A binder for the HicA family toxin of Methanomicrobiales, part of a type II toxin-antitoxin system, faces a mixed chemical problem. The site spans a sheet bearing aliphatic and aromatic side chains beside an arginine, and a helix bearing polar groups. The binder must cover the nonpolar surface without burying charges or hydrogen-bonding groups unpaired. All structures and outcomes described here are computed predictions, and none has been measured.

Target: MKLPRITGEKVISALKKAGFEVVGIRGSHHYLHHPRRGAIVTVPVHSKKTLAPKTLQAILLQAGISPEEFQALL

Starting nanobody: EVQLVESGGGLVQPGRSLTLSCAASGFTDDLPLMGWYRQAPGKQRELVAAIADDITVYADSVKGRFTISRDNAKNSIYLQMNSLRPEDTALYYCAALETTPDDQKFYWGQGTQVTVSS

In silico complex, binder last:
Amino acid sequence: MKLPRITGEKVISALKKAGFEVVGIRGSHHYLHHPRRGAIVTVPVHSKKTLAPKTLQAILLQAGISPEEFQALL
Amino acid sequence: EVQLVESGGGLVQPGRSLTLSCAASGFTDDLPLMGWYRQAPGKQRELVAAIADDITVYADSVKGRFTISRDNAKNSIYLQMNSLRPEDTALYYCAALETTPDDQKFYWGQGTQVTVSS
Repeated sequence: MKLPRITGEKVISALKKAGFEVVGIRGSHHYLHHPRRGAIVTVPVHSKKTLAPKTLQAILLQAGISPEEFQALL
Repeated sequence: EVQLVESGGGLVQPGRSLTLSCAASGFTDDLPLMGWYRQAPGKQRELVAAIADDITVYADSVKGRFTISRDNAKNSIYLQMNSLRPEDTALYYCAALETTPDDQKFYWGQGTQVTVSS
């Protein structure tokens, strides 16, 4: 199973659909929190740059979101 | 090498206060997201509070009772725990997350026990 090469902006959009809220932004780092899951993740956003597969994988693991669920949110 | 060292845990009566400390060393990258997690026996580890610069996040169960803070000069974070309840009994872990577009690295301390009991 492979994850798409997408930007941090698209990752944030998908996480919002899953119930995450942006709680702050510092530099390129966007911090998102899911109040009911109790998960916090950091998404780096750089000028339309796509995230490395291992970075996206780590974000999804921290968010508790499967690759299949993530694909459905794009 | 990155190290996180927790301290300040102990046995306290309900309604009392404790302050946890976490000293961080070995970070060479941008200021990481840091925070406190806890794990009670038989339960999954859960986020308690996190801090990045002036951004703070709290679990609903601790809002209004716990305060996270950071002292950049000492590379330390703190958790002030007021109005402690038996439900707060857990092993409390300090954690740090370094994030770049190319990698994420999670660091954990060894944990400090907090027991709230009559």

Numbering runs sequentially along each chain, and residues belong to the nanobody unless marked as the target's. Initially, L33 of CDR1, framework L47 and CDR2 cover the sheet, while CDR3 reaches the helix. Each trial modifies the reference, the best design so far.

Trial 1 makes L33W/A50I, and the modelled interface deteriorates sharply. In the reference, L33 lies against target Y31 and I40, and A50 meets the same isoleucine. The variant cannot be placed reliably. Enlarging both residues may overcrowd their shared patch.

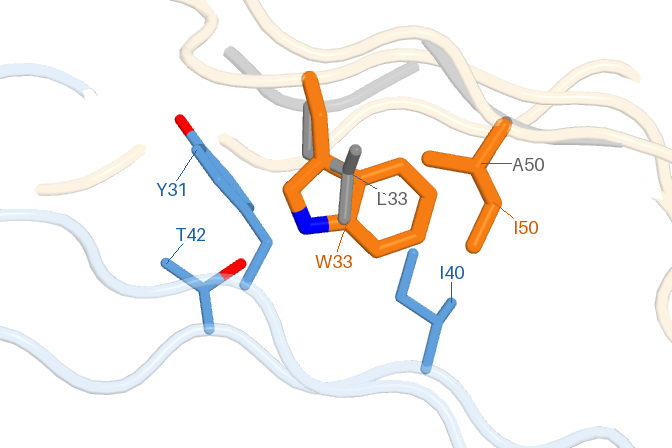
L33W/A50I overlaid on the reference pose, with old side chains gray, new ones orange, and target Y31, I40 and T42 blue. Throughout, dashed lines are the polar contacts of just the one model drawn; the text goes by what most predictions agree on, which may be fewer bonds.

In trial 2, L33F/T100Q underperforms in silico. An aromatic ring replaces the leucine over target Y31 and I40, and glutamine replaces a CDR3 threonine that only grazes target P44 and T55. No dependable pose emerges, so new contacts cannot explain the result.

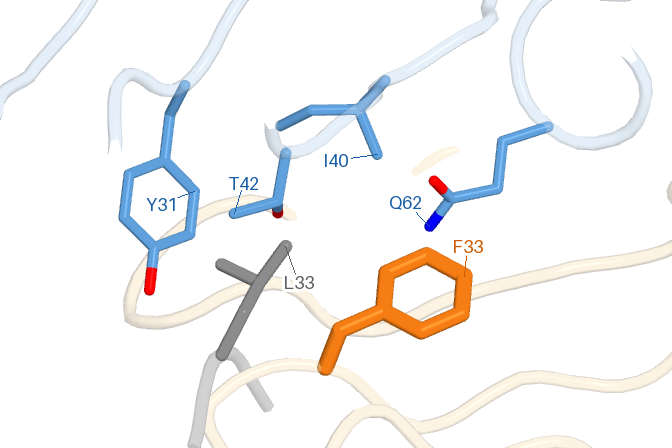
L33F beside target Y31, I40, T42 and Q62.

With L33Y/I55V in trial 3, predicted binding is much weaker. I55 of CDR2 normally spans target V23, G24, R26 and Y31, but the variant's placement is uncertain. Every aromatic tried at position 33 accompanies a setback, suggesting limited room, although each comes with another substitution.

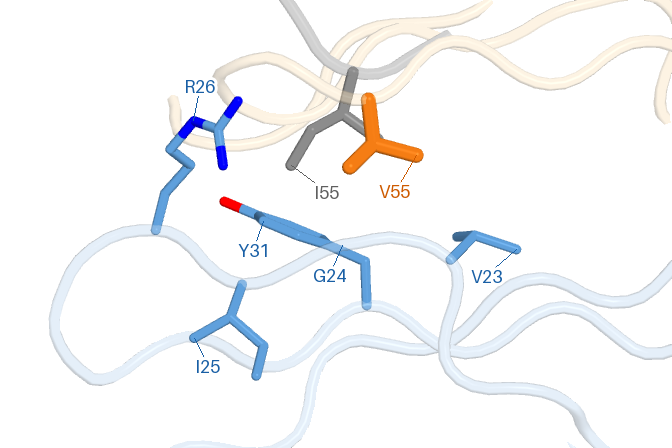
I55V overlaid on the reference pose, near target V23, G24, I25, R26 and Y31.

Trial 4 introduces D53G/P101E, and predicted affinity increases. E101 in CDR3 gives up proline's backbone hydrogen bonds with target A52 and T55, stays against target H46, and forms a salt bridge with target K49. In CDR2, G53 largely withdraws from target R26, and D54 loses its salt bridge to that arginine. The new charge pair may outweigh these losses. Both substitutions enter the reference.

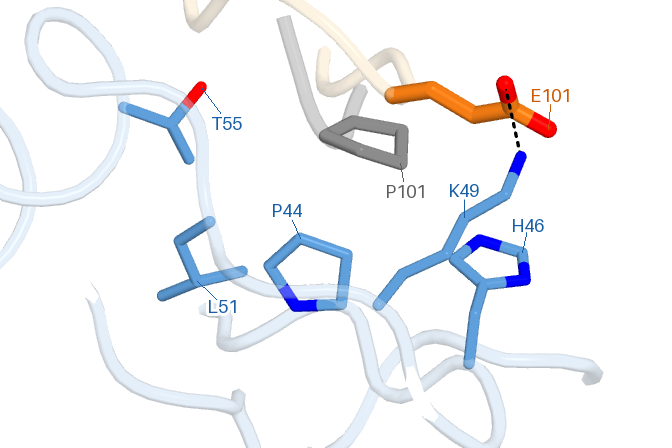
P101E among target P44, H46, K49 and T55.

Trial 5 tests L31G/P32G in CDR1, and the modelled interface improves greatly. Neither original residue has a lasting target contact. Now D30 and G31 make backbone hydrogen bonds to target R26, which G32 brushes, and L97 replaces T99 against target T42. Glycine permits backbone angles that leucine and proline resist, plausibly letting the loop settle around the arginine. The pair is carried forward.

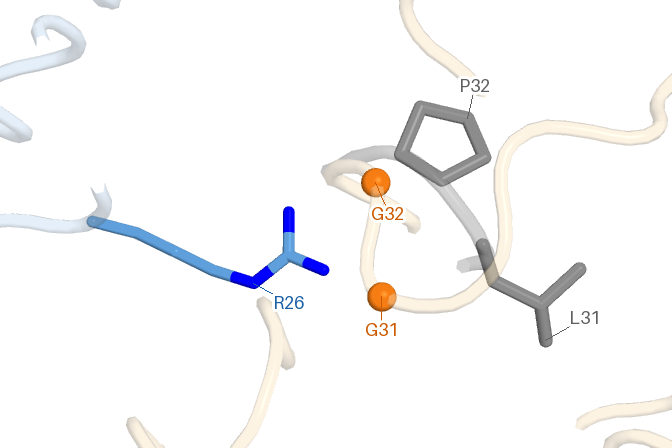
L31G/P32G beside target R26.

In trial 6, D30P/G53A/F106M is computed to be unfavorable. P30 loses the hydrogen bond to target R26, although A53 gains contact with that residue. In CDR3, M106 scarcely reaches target Q62, where phenylalanine rested, and elsewhere L33 leaves target Y31. These losses cannot be weighed separately.

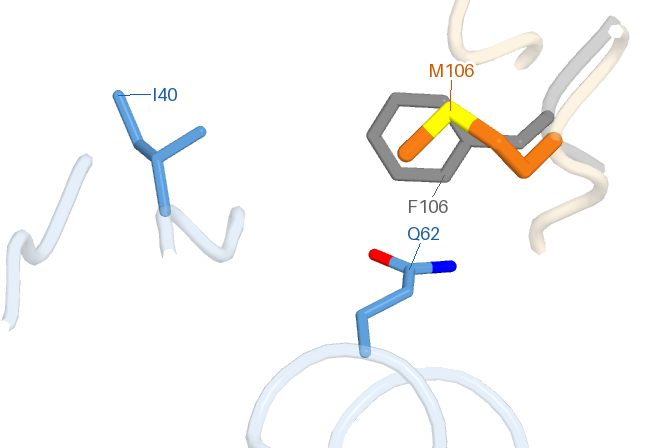
F106M near target I40 and Q62.

For G31D/Q104A, trial 7, predicted affinity decreases. D31 forms a salt bridge with target R26 and a backbone hydrogen bond to target Y31, but the backbone bonds from positions 30 and 31 to the arginine disappear. In CDR3, alanine cannot reproduce the hydrogen bond from Q104 to the backbone of target T42. The added charge pair apparently fails to repay these costs.

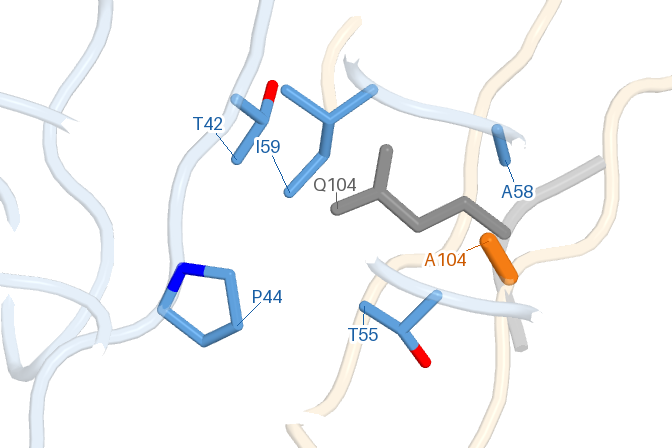
Q104A with target T42, T55 and A58.

Trial 8 combines D30P/T99V/F106Q, which outperforms the reference in silico. V99 lies against target H29 as threonine did, P30 loses its hydrogen bond to target R26, and Q106 leaves target Q62. The contacts do not explain the gain, though valine may be easier to bury than threonine. D30P also appears in trial 6, so it does not decide the outcome alone. All three substitutions are retained.

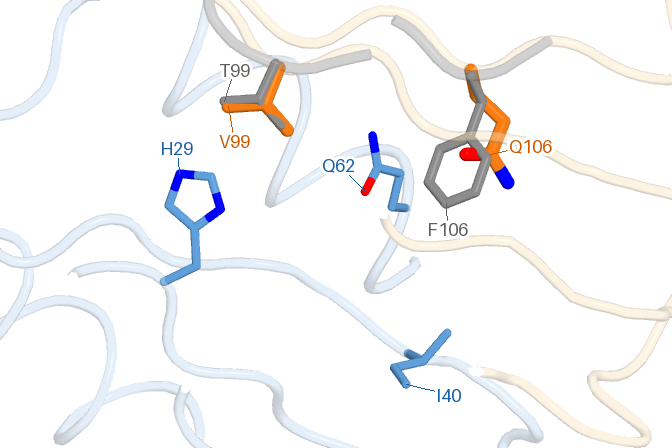
T99V/F106Q with target H29, I40 and Q62.

Trial 9, A50M/V99S, makes predicted binding much weaker. M50 presses more fully against target I40, and S99 exchanges nonpolar contact with target H29 for a backbone hydrogen bond. Despite new CDR3 contacts, L47 loses its backbone pairing with target G38. The longer methionine may push the framework away.

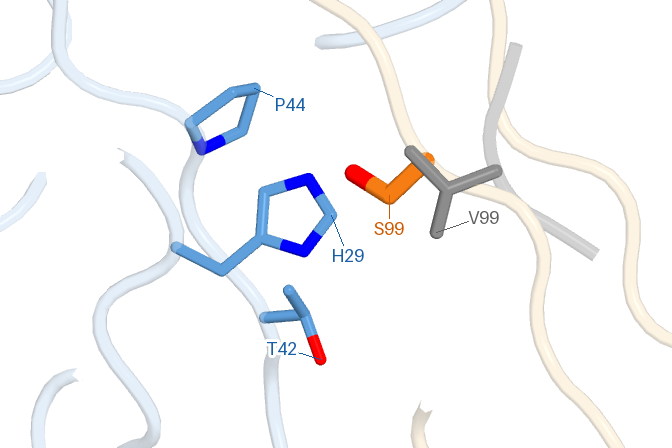
V99S near target H29, T42 and P44.

In trial 10, L33D/D102F is computed to be strongly unfavorable. D33 hydrogen-bonds to target Y31 and T42 but abandons target I40, while F102 preserves the backbone bond to target T55. Stripping water from a carboxylate is costly, and the new bonds probably compensate poorly, though F102 may also contribute.

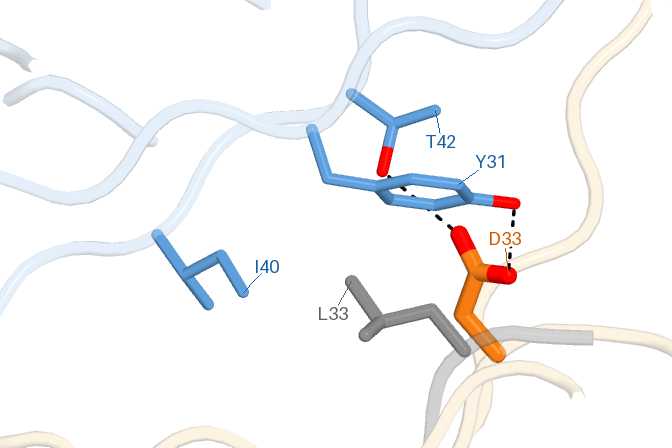
L33D against target Y31, I40 and T42.

With D29G/I55V in trial 11, predicted affinity decreases steeply. In the current reference, D29 of CDR1 forms a salt bridge with target R26. Glycine removes it, and the backbone bond from G31 goes too. The shorter V55 touches the arginine but loses target I25 and Y31, so both polar and nonpolar losses could matter.

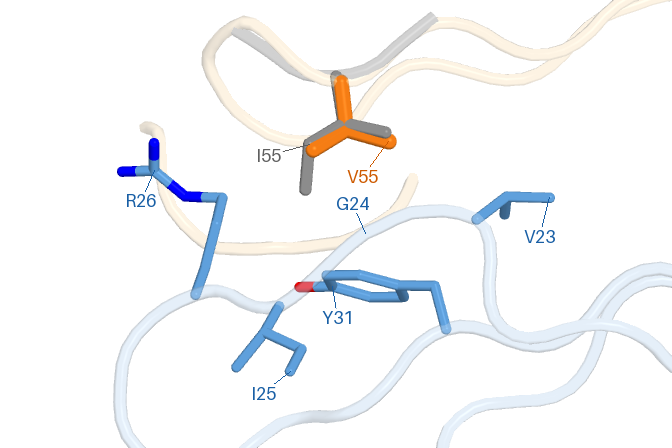
I55V beside target G24, I25, R26 and Y31.

Trial 12 makes G31S/L33I, and the modelled interface deteriorates markedly. I33 retains leucine's partners, but the backbone hydrogen bond at position 31 switches from target R26 to target Y31, and the D29 salt bridge breaks. Even modest substitutions seem able to rearrange CDR1.

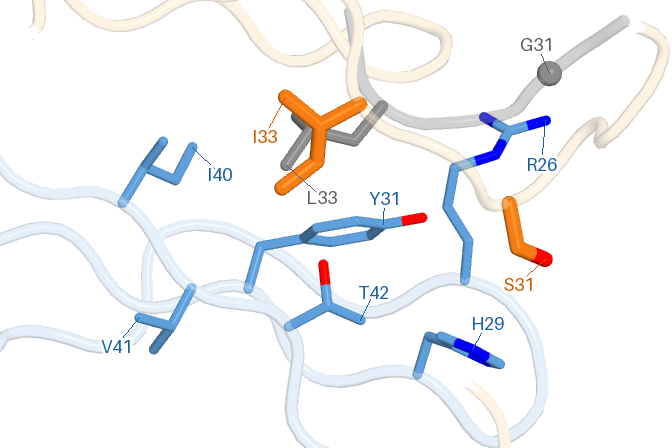
G31S/L33I among target R26, Y31, I40 and T42.

In trial 13, V99W/D103G underperforms by a wide margin in silico. Tryptophan extends beyond target H29 to target T42, P44 and T55. Meanwhile G103 loses contact with target K54, and positions 102 to 104 all lose their hydrogen bonds to the target. The bulky ring, the flexible glycine or both may dislodge this stretch.

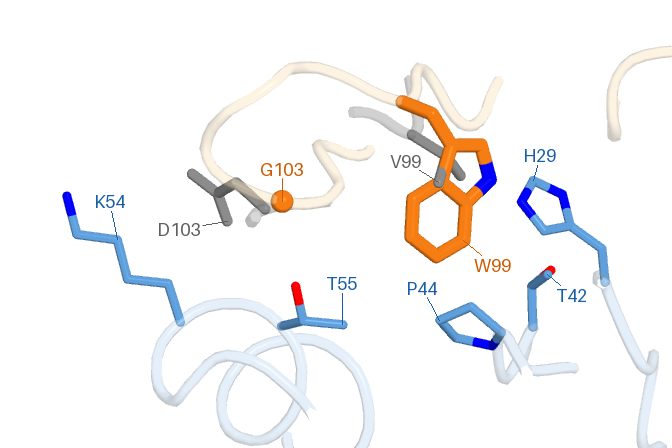
V99W/D103G with target H29, T42, P44, K54 and T55.

Trial 14 introduces G31A/V57I, and predicted binding is far weaker. I57 in CDR2 meets target V23, H33 and I40, just as valine does. A31 touches target R26 without glycine's hydrogen bond, and the D29 salt bridge is lost. This points toward CDR1, without excluding crowding by I57.

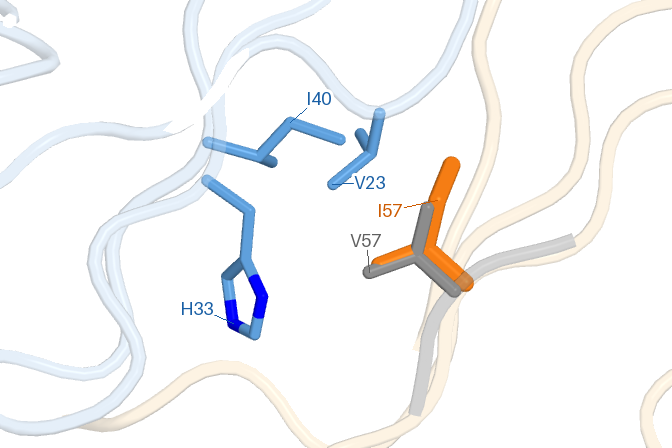
V57I against target V23, H33 and I40.

For trial 15, L33V/D103N, predicted affinity decreases greatly. Both new residues keep their predecessors' contacts, yet G31 loses its bond to target R26 and I55 leaves target I25. A shorter side chain at 33 may shift the neighboring loops, and neutralizing D103 may reduce attraction to target K54.

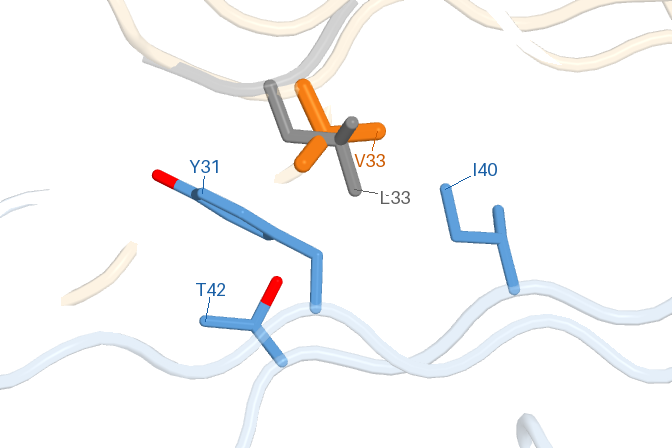
L33V near target Y31, I40 and T42.

In trial 16, G31A/D103S is computed to be unfavorable. A31 again trades the hydrogen bond to target R26 for simple contact. S103 keeps the backbone bond to target T55 but no longer rests against target K54. Either loss could account for the decline.

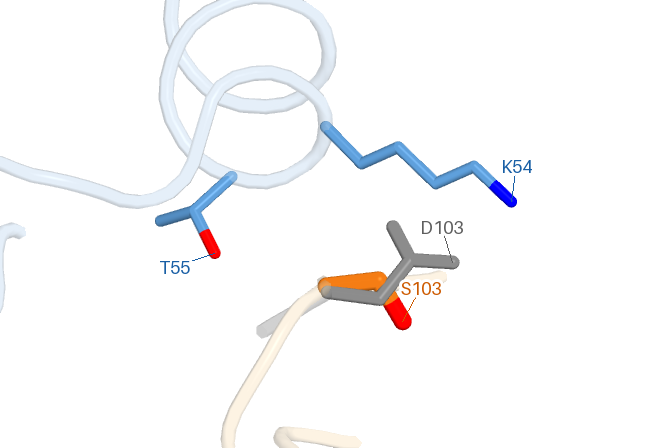
D103S beside target K54 and T55.

Trial 17 tests P30K/G32P/T56K, and the modelled interface deteriorates. None of the new residues holds a target contact, and of the old ones only G32 skims target R26. Nevertheless, the D29 salt bridge disappears. Proline may constrain the loop, or the added positive charges may disfavor approach to the arginine.

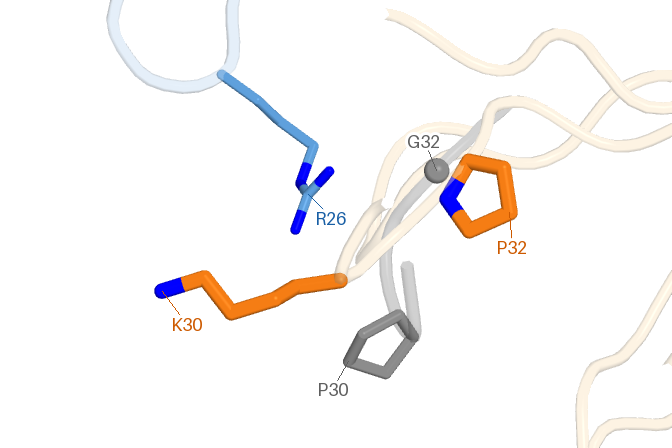
P30K/G32P near target R26.

The best design overall is the reference established in trial 8, whose predicted binding is much stronger than that of the start. It carries D30P/L31G/P32G/D53G/T99V/P101E/F106Q.

Final nanobody: EVQLVESGGGLVQPGRSLTLSCAASGFTDPGGLMGWYRQAPGKQRELVAAIAGDITVYADSVKGRFTISRDNAKNSIYLQMNSLRPEDTALYYCAALEVTEDDQKQYWGQGTQVTVSS

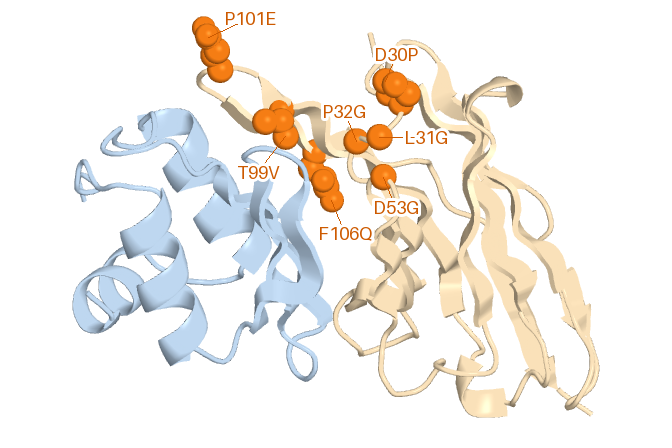
The final complex, with the target pale blue, the binder pale orange, and side chains that differ from the start as orange spheres.

The predictions favor a closely fitted aliphatic surface over the target's sheet: L33 on target Y31 and I40, flanked by A52, I55 and V57, with L47 paired to the backbone of target G38 and a small residue at 50. Around target R26, they favor an acidic D29 and glycines at 31 and 32, which appear to let the backbone approach. In CDR3, they favor a compact V99 against target H29, backbone hydrogen bonds from D102 and D103 to target T55, an acidic side chain at 103 beside target K54, and the Q104 amide reaching the backbone of target T42.

Because substitutions always come in groups, these preferences remain inferences. The predictions disfavor designs with aromatic, charged or beta-branched residues at 33, a side chain at 31, extra bulk at 50 or 99, or shortened residues at 55, 103 or 104. Added contacts tend to bring no predicted benefit when they disturb the hold on target R26 or the hydrogen bonds of residues 102 to 104.